Student: The target is the GK1464-like domain-containing protein from Priestia.

Target sequence: MEYVKRETAISELTHHMDDILNKYNLQGVSVYEEEGEGNHYYLGYTVKKDDHVFMLNRPYIKDKDGKLAVEKQEWTVQGNEGETNGYTSLEDAFQKIDEIIH

Starting nanobody: EVQLVESGGGVVQPGGSLRLSCAASGFTISRYLSYWYRQAAGIERELIAAIDSDGKTTYVDSVKGRFTISRDNSENTMYLQMNSLRAEDTGLYYCATFVPIAPGLHRRYWGQGTLVTVSS

Computed backbone of the complex, before any changes:
């Protein structure tokens, strides 16, 4: 596992926001973070597409110094109608979002 | 400081009604996407209802037609009206809101939960 500072992990996601916004025709994108139980942490995106808002997140693990490493290369998609997981890429996650919208 | 506090849980008979409250402080609840979740014993926390900044509401199929999410902006409070309650609705009910904490960065905040028990 490669541990990085929280700010570095957030910066990495932030760096891709414009590409994601344009590639998936979004009306909005923000970085999302949430502390989990124990040393678990979640980072990803809140996105707006048409009249829908979704959250996409990926699990991280914190070390004793508060640095983060990706725990699993798997995205969870949460929308107004529920949560699904197991998406191994952002493209797969956004394909699910498009299915929910239509 | 951002806080969410749920209240209104209790014990009711099947077919009964409860109204849950989620009082927000440290931010204006009507500006952001907010949710109600529930968690039954031994099960992962389940999203059940959402309301966005435009007031658009959505519900999972298991609660459609029985539960209503709403807000009172003068009291900075979100509500969940639960009607026609069933035993399967028993669980801890949580509210959650996405709040911006920096430019381009949001965090989801949770309340402590309020217990709803549906039993005869």
């Amino acid at each position: 596992m490669e541990y990085v500072k929280r700010e570095t992990a957030i910066s990495e996601l932030t760096h891709h926001m414009d590409d994601i916004l344009n590639k998936y025709n979004l009306q909005g994108v923000s970085v999302y973070e949430e502390e989990g139980e124990g040393n678990h942490y979640y980072l990803g995106y809140t996105v707006k597409k048409d009249d829908h808002v979704f959250m996409l997140n990926r699990p991280y693990i914190k070390d004793k110094d508060g640095k983060l490493a990706v725990e699993k290369q798997e995205w969870t998609v949460q929308g107004n109608e529920g949560e699904t997981n197991g998406y191994t890429s952002l493209e797969d996650a956004f394909q699910k979002i498009d299915e929910i919208i239509h | 400081e951002v806080q969410l506090v749920e209240s209104g849980g209790g014990v009711v008979q099947p077919g009964g009604s409860l109204r849950l409250s989620c009082a927000a402080s440290g931010f204006t609840i009507s500006r952001y996407l907010s949710y109600w979740y529930r968690q039954a014993a031994g099960i992962e926390r389940e999203l059940i209802a959402a309301i966005d900044s435009d007031g658009k509401t959505t519900y999972v199929d298991s609660v459609k037609g029985r539960f209503t999410i709403s807000r009172d902006n003068s009291e900075n409070t979100m509500y969940l009206q639960m009607n026609s309650l069933r035993a399967e609705d028993t669980g801890l009910y949580y509210c959650a809101t996405f709040v911006p904490i920096a430019p381009g960065l949001h965090r989801r905040y949770w309340g402590q939960g309020t217990l709803v028990t549906v039993s005869s």

Tutor: All the structures and outcomes here are computed predictions, not laboratory measurements.

Student: Numbering each chain sequentially, the first step mutates the binder's threonine 58 to serine. What happens?

Tutor: Predicted binding is about the same, so the starting design remains our template, the best design so far. Thr58, in CDR2, hydrogen-bonds to the target's Asn80 and rests against it. Serine keeps the hydroxyl and loses a methyl group. It might preserve the bond, but the variant's placement is too uncertain to tell.

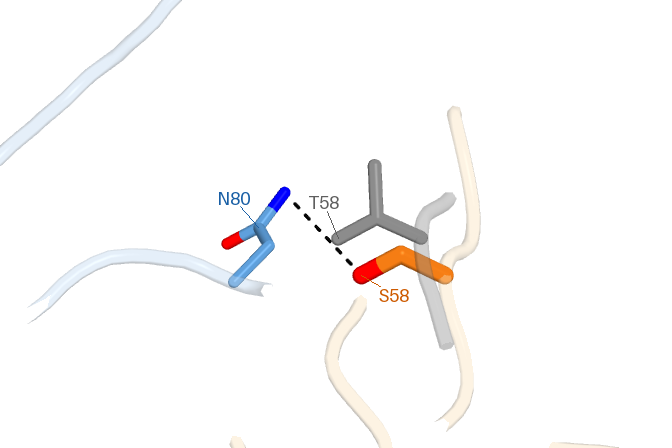
Threonine 58 to serine beside target Asn80, with the old side chain gray, the new one orange and the target blue. Dashes in these pictures mark polar contacts in a single prediction; the text counts only contacts that most of the models share.

Student: What about arginine 107 to threonine, in CDR3?

Tutor: It is predicted to weaken binding, and the template stays. Arg107 lies against the target's Glu33 and forms a salt bridge with it, though it also sits near the positive target Arg6. Threonine is short and neutral, so losing the attraction may cost more than relieving the repulsion gains. That is an inference, as the variant has no reliable pose.

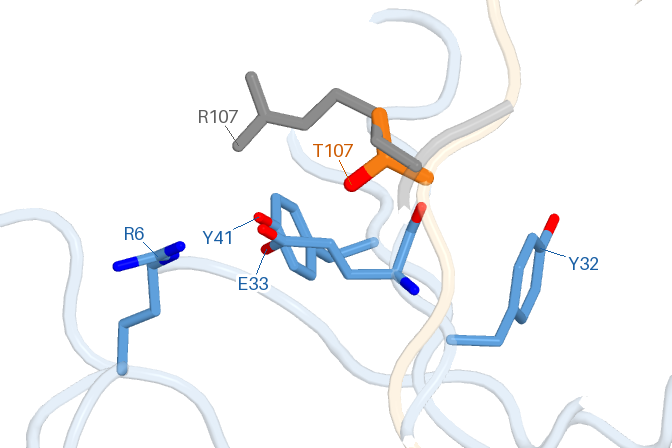
Arginine 107 to threonine, overlaid on the template's pose, with target Arg6, Tyr32, Glu33 and Tyr41.

Student: And phenylalanine 98 to leucine, in the same loop?

Tutor: This outperforms the template in silico and replaces it. Both side chains sit against the target's Tyr32 and Met55, so leucine may simply fit that hydrophobic patch more comfortably than a rigid ring. Elsewhere, binder Thr58 gains a hydrogen bond to the backbone of target Asn80, and binder Leu105 loses touch with target Ile10.

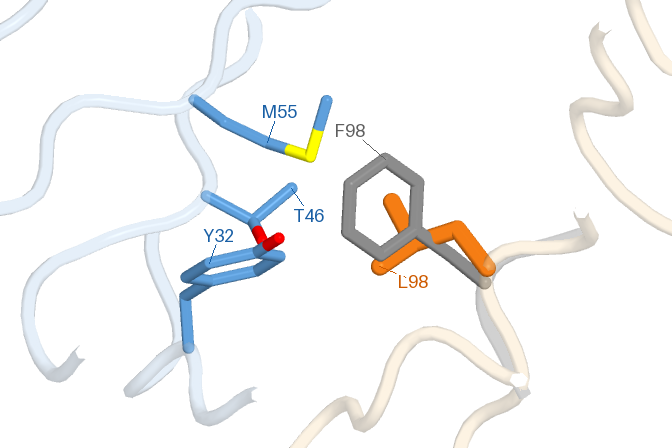
Phenylalanine 98 to leucine, with target Tyr32, Thr46 and Met55.

Student: The next step combines threonine 58 to serine, tyrosine 59 to histidine, leucine 105 to methionine and arginine 107 to histidine.

Tutor: Together they are predicted to weaken binding greatly, and none is kept. In the template, Thr58 engages target Asn80, Tyr59 has no steady partner, and Leu105 lies against target Val31 and Glu33. Arg107 also touches Glu33, with its salt bridge now going to target Glu35. A mostly neutral histidine would probably give up that pairing, but without a dependable pose the blame can't be assigned.

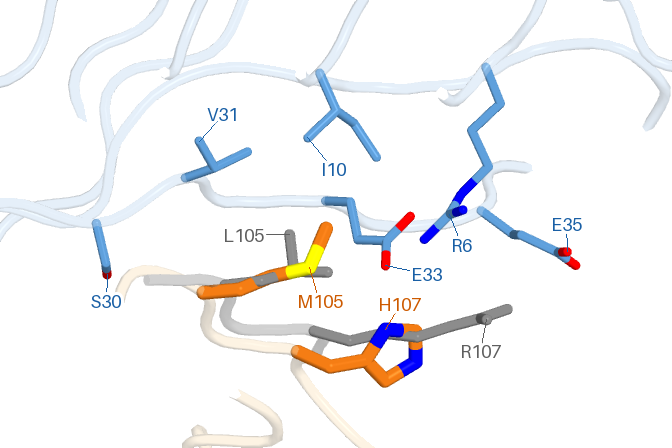
Leucine 105 to methionine and arginine 107 to histidine, with target Arg6, Ile10, Ser30, Val31, Glu33 and Glu35.

Student: How about leucine 98 to isoleucine, leucine 105 to valine, arginine 107 to phenylalanine and arginine 108 to threonine?

Tutor: That set underperforms badly in silico, so the template holds. Binder Arg108 hydrogen-bonds to target Tyr32 and Gln78 and forms a salt bridge with Glu34. Replacing both arginines removes positive charge facing an acidic strand. Meanwhile, isoleucine and valine branch closer to the backbone than leucine, which could disturb packing at 98 and 105. The variant can't be placed with confidence, and any of these might contribute.

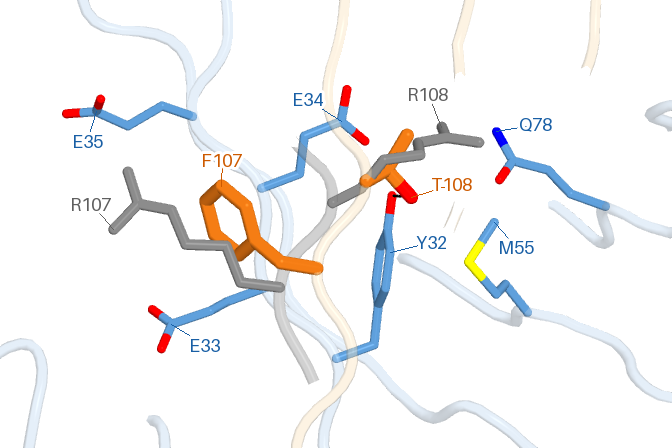
Arginine 108 to threonine and arginine 107 to phenylalanine, with target Tyr32, Glu33, Glu34, Glu35, Met55 and Gln78.

Student: What comes of threonine 58 to glutamate, leucine 98 to phenylalanine, glycine 104 to tyrosine and histidine 106 to proline?

Tutor: Binding is predicted to weaken sharply, and the set is dropped. The template's CDR3 pairs with a target strand through backbone hydrogen bonds, from Gly104 to target Val31 and from His106 to target Val31 and Glu33. His106 also bonds to target Ser30. Proline lacks the backbone NH that such pairing uses, making it a plausible culprit. Still, no clear pose emerges, and this step can't separate the four mutations.

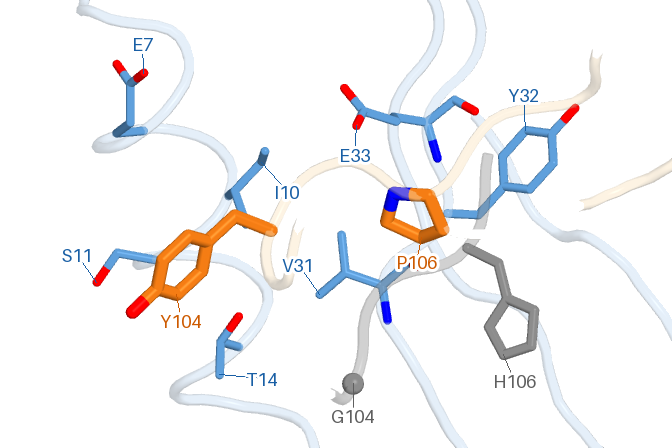
Histidine 106 to proline and glycine 104 to tyrosine, overlaid on the template's pose, with target Glu7, Ile10, Ser11, Thr14, Val31, Tyr32 and Glu33.

Student: And isoleucine 101 to asparagine with leucine 105 to phenylalanine?

Tutor: The pair underperforms by a wide margin in silico and is not kept. Ile101, in CDR3, only grazes target Glu33, while Leu105 nestles against target Val31 and Glu33. A ring may be too bulky there, or a polar asparagine may alter the loop's shape. The modelled complex is too uncertain to decide.

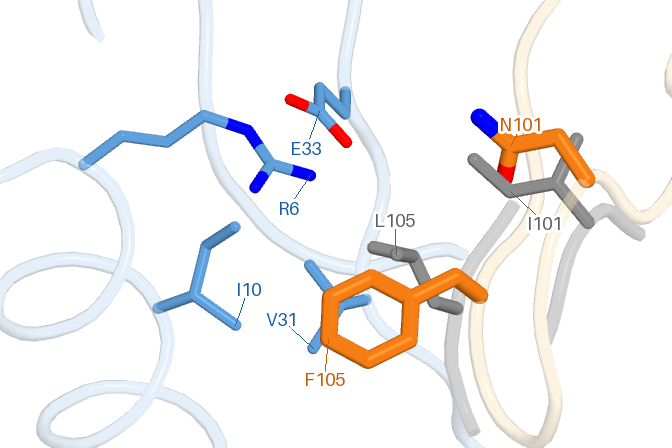
Leucine 105 to phenylalanine and isoleucine 101 to asparagine, with target Arg6, Ile10, Val31 and Glu33.

Student: What about arginine 31 to serine with threonine 58 to methionine?

Tutor: They are predicted to weaken binding a great deal, leaving the template unchanged. Methionine lacks the hydroxyl that Thr58 offers to the backbone of target Asn80. The binder's Arg31, in CDR1, has no stable target contact, though it could matter indirectly. With no trustworthy pose, neither mutation can be singled out.

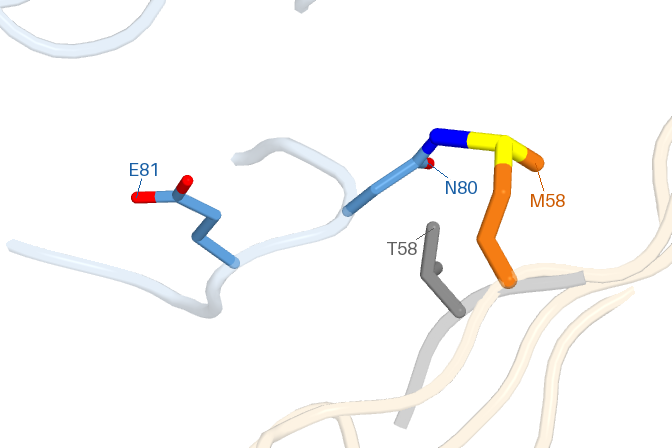
Threonine 58 to methionine, with target Asn80 and Glu81.

Student: Next come threonine 28 to isoleucine, threonine 58 to serine, leucine 98 to phenylalanine and proline 100 to leucine.

Tutor: This variant underperforms in silico and is set aside. Neither Thr28 in CDR1 nor Pro100 in CDR3 touches the target consistently, and Ser58 alone is neutral in the first step. Putting phenylalanine back beside target Tyr32 and Met55 reverses an earlier gain, which could explain the loss, although the new contacts are uncertain.

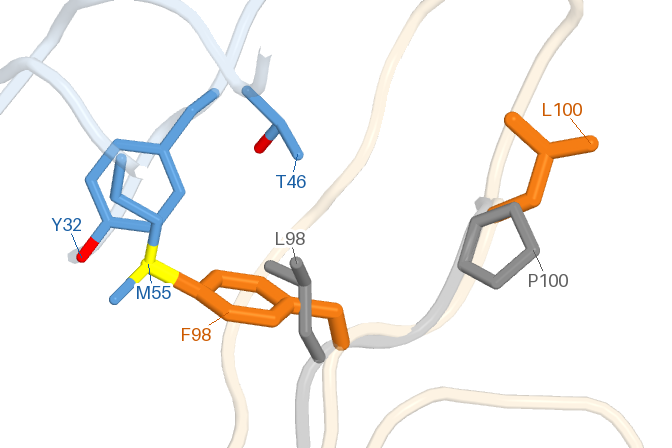
Leucine 98 to phenylalanine and proline 100 to leucine, with target Tyr32, Thr46 and Met55.

Student: What does tyrosine 35 to isoleucine do?

Tutor: It is predicted to weaken binding severely, so Tyr35 stays. This CDR1 residue only brushes target Met55 and Gln78, and the variant has no settled pose, so contacts don't explain a loss this large. The ring may help support the binder's own binding surface.

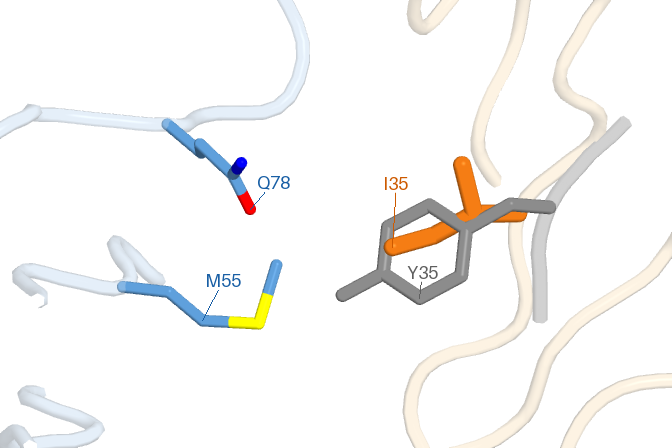
Tyrosine 35 to isoleucine, with target Met55 and Gln78.

Student: And glycine 104 to tyrosine by itself?

Tutor: It is predicted to strengthen binding, and it joins the template. Tyr104 keeps the backbone bond to target Val31 and adds a ring against Met17, on a target helix. That hydrophobic contact, which glycine cannot offer, probably explains the gain. Binder Leu105 also regains target Ile10, while binder His106 loses its bond to target Ser30. The same mutation appears in the losing set with proline, so a group can hide a useful member.

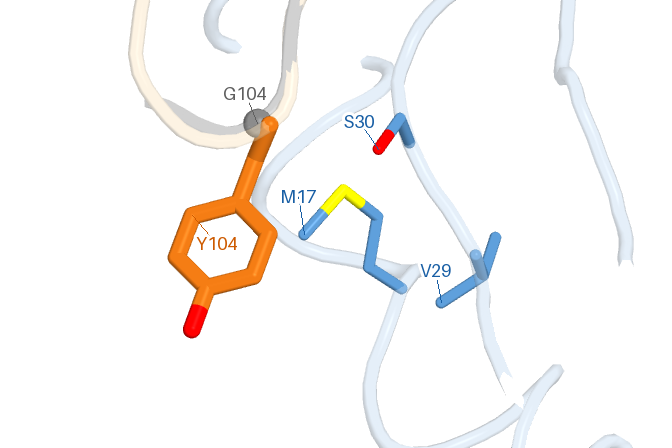
Glycine 104 to tyrosine, with target Met17, Val29 and Ser30.

Student: How do histidine 106 to glutamate and arginine 108 to phenylalanine fare?

Tutor: In silico they outperform the template, and both are carried forward. Glu106 keeps the backbone bonds to target Val31 and Glu33 and the contact with Ser30, but not histidine's contact with Thr46. Phe108 gives up arginine's salt bridge and side-chain hydrogen bonds, yet retains the backbone bond to target Glu33, still lies against Tyr32 and Glu34, and adds Met55. Binder Leu105 loses contact with target Glu33. Aromatic packing may repay the lost polar bonds, though neither mutation is tested alone.

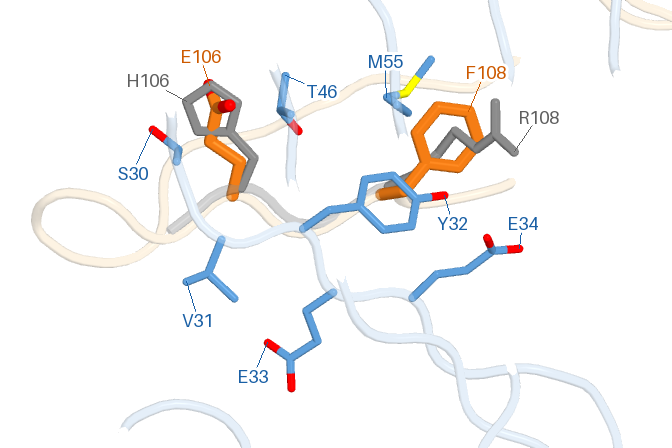
Arginine 108 to phenylalanine and histidine 106 to glutamate, with target Ser30, Val31, Tyr32, Glu33, Glu34, Thr46 and Met55.

Student: What about leucine 98 to phenylalanine on this template?

Tutor: It underperforms heavily in silico, so leucine remains. Here Leu98 touches target Tyr32 and Thr46, whereas Phe98 touches Tyr32 and Met55, and binder Glu106 gains a hydrogen bond to target Thr46. Those contacts hardly account for the size of the drop. Perhaps the ring crowds binder Phe108, which shares the patch. Leucine is favored in both direct comparisons.

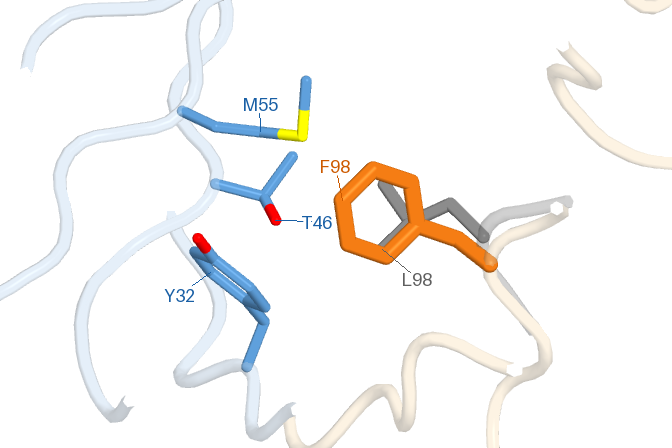
Leucine 98 to phenylalanine, with target Tyr32, Thr46 and Met55.

Student: Another step combines arginine 31 to histidine, alanine 50 to asparagine, threonine 58 to methionine and proline 100 to threonine.

Tutor: The combination is predicted to strengthen binding and becomes the template. In CDR2, Ala50 has no steady contact by this stage, whereas Asn50 hydrogen-bonds to target Asn80. Met58 rests against Asn80 as threonine does. Binder positions 31 and 100 make no lasting contact either way, and Glu106 gains packing and a hydrogen bond with target Thr46. The new bond from Asn50 is an appealing explanation, but it isn't isolated. Met58 also appears in a losing pair, so its own effect is unclear.

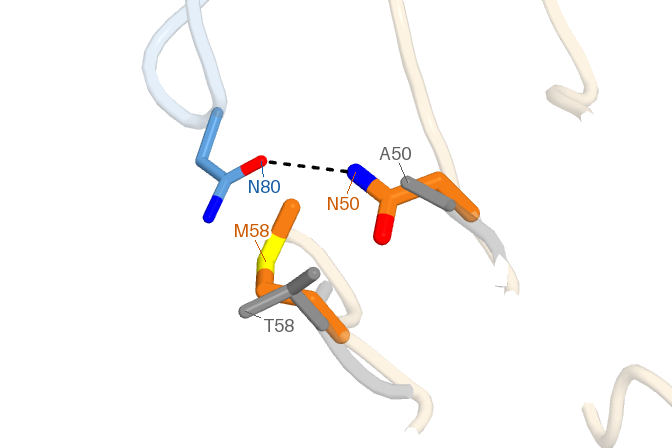
Threonine 58 to methionine and alanine 50 to asparagine, with target Asn80.

Student: And leucine 33 to glutamine, in CDR1?

Tutor: Predicted binding is essentially unchanged, and the template keeps leucine. Leu33 sits against target Val53, while glutamine only skims Val53 and Asn80. The binder's framework Leu47 picks up a contact with target Gly82, which may offset the looser packing.

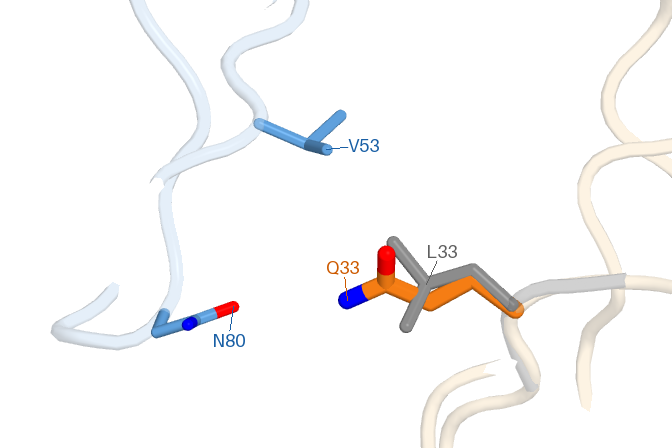
Leucine 33 to glutamine, with target Val53 and Asn80.

Student: What happens with tyrosine 35 to valine?

Tutor: Binding is predicted to weaken greatly, so the mutation is discarded. Tyr35 now leans on target Met55, and valine makes no steady target contact. As with isoleucine, a smaller branched side chain seems unable to replace the ring.

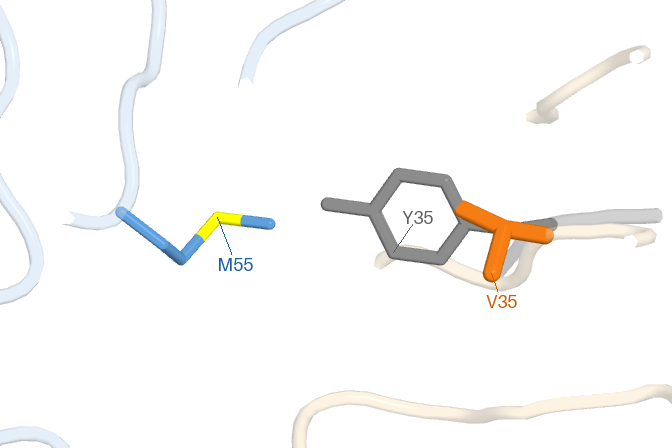
Tyrosine 35 to valine, with target Met55.

Student: Which design is best overall?

Tutor: The current template, which far outperforms the start in silico. It carries His31, Asn50, Met58, Leu98, Thr100, Tyr104, Glu106 and Phe108, and its interface is predicted with confidence.

Final sequence: EVQLVESGGGVVQPGGSLRLSCAASGFTISHYLSYWYRQAAGIERELIANIDSDGKTMYVDSVKGRFTISRDNSENTMYLQMNSLRAEDTGLYYCATLVTIAPYLERFYWGQGTLVTVSS

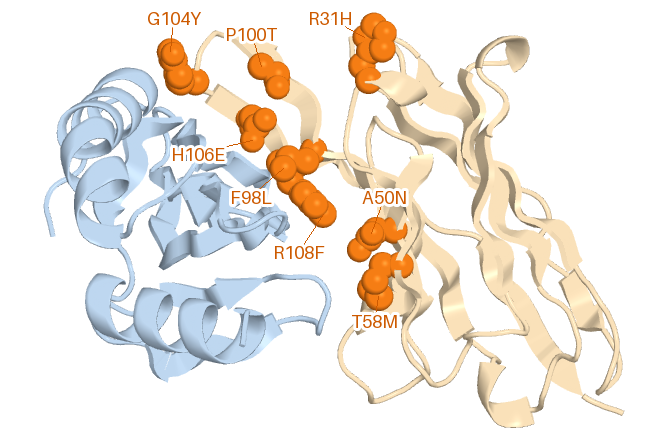
The final complex, with the target pale blue, the binder pale orange and side chains that differ from the start as orange spheres.

Student: So what does this target want from a binder?

Tutor: The predictions favor a CDR3 whose backbone at 104, 106 and 108 pairs with the target strand at Val31 and Glu33, surrounded by hydrophobic packing. The clearest preferences are leucine at 98 against target Tyr32 and Met55, tyrosine at 104 against target Met17, and tyrosine at 35 against target Met55. Arginine is favored at 107, beside target Glu33 and Glu35, and Glu106 and Phe108 are supported as a pair.

With less direct evidence, they favor Leu105 against target Ile10 and Val31, and a hydrogen-bonding residue at 50 for target Asn80, flanked by packing from binder 47 and 58. Framework Tyr37 and Trp110 bond to target Gln78 and Glu34 respectively, but are never varied.

The predictions argue against phenylalanine at 98, small branched residues at 35 and losing the charge at 107. Proline at 106 and a ring at 105 also look risky, though both appear only alongside other mutations.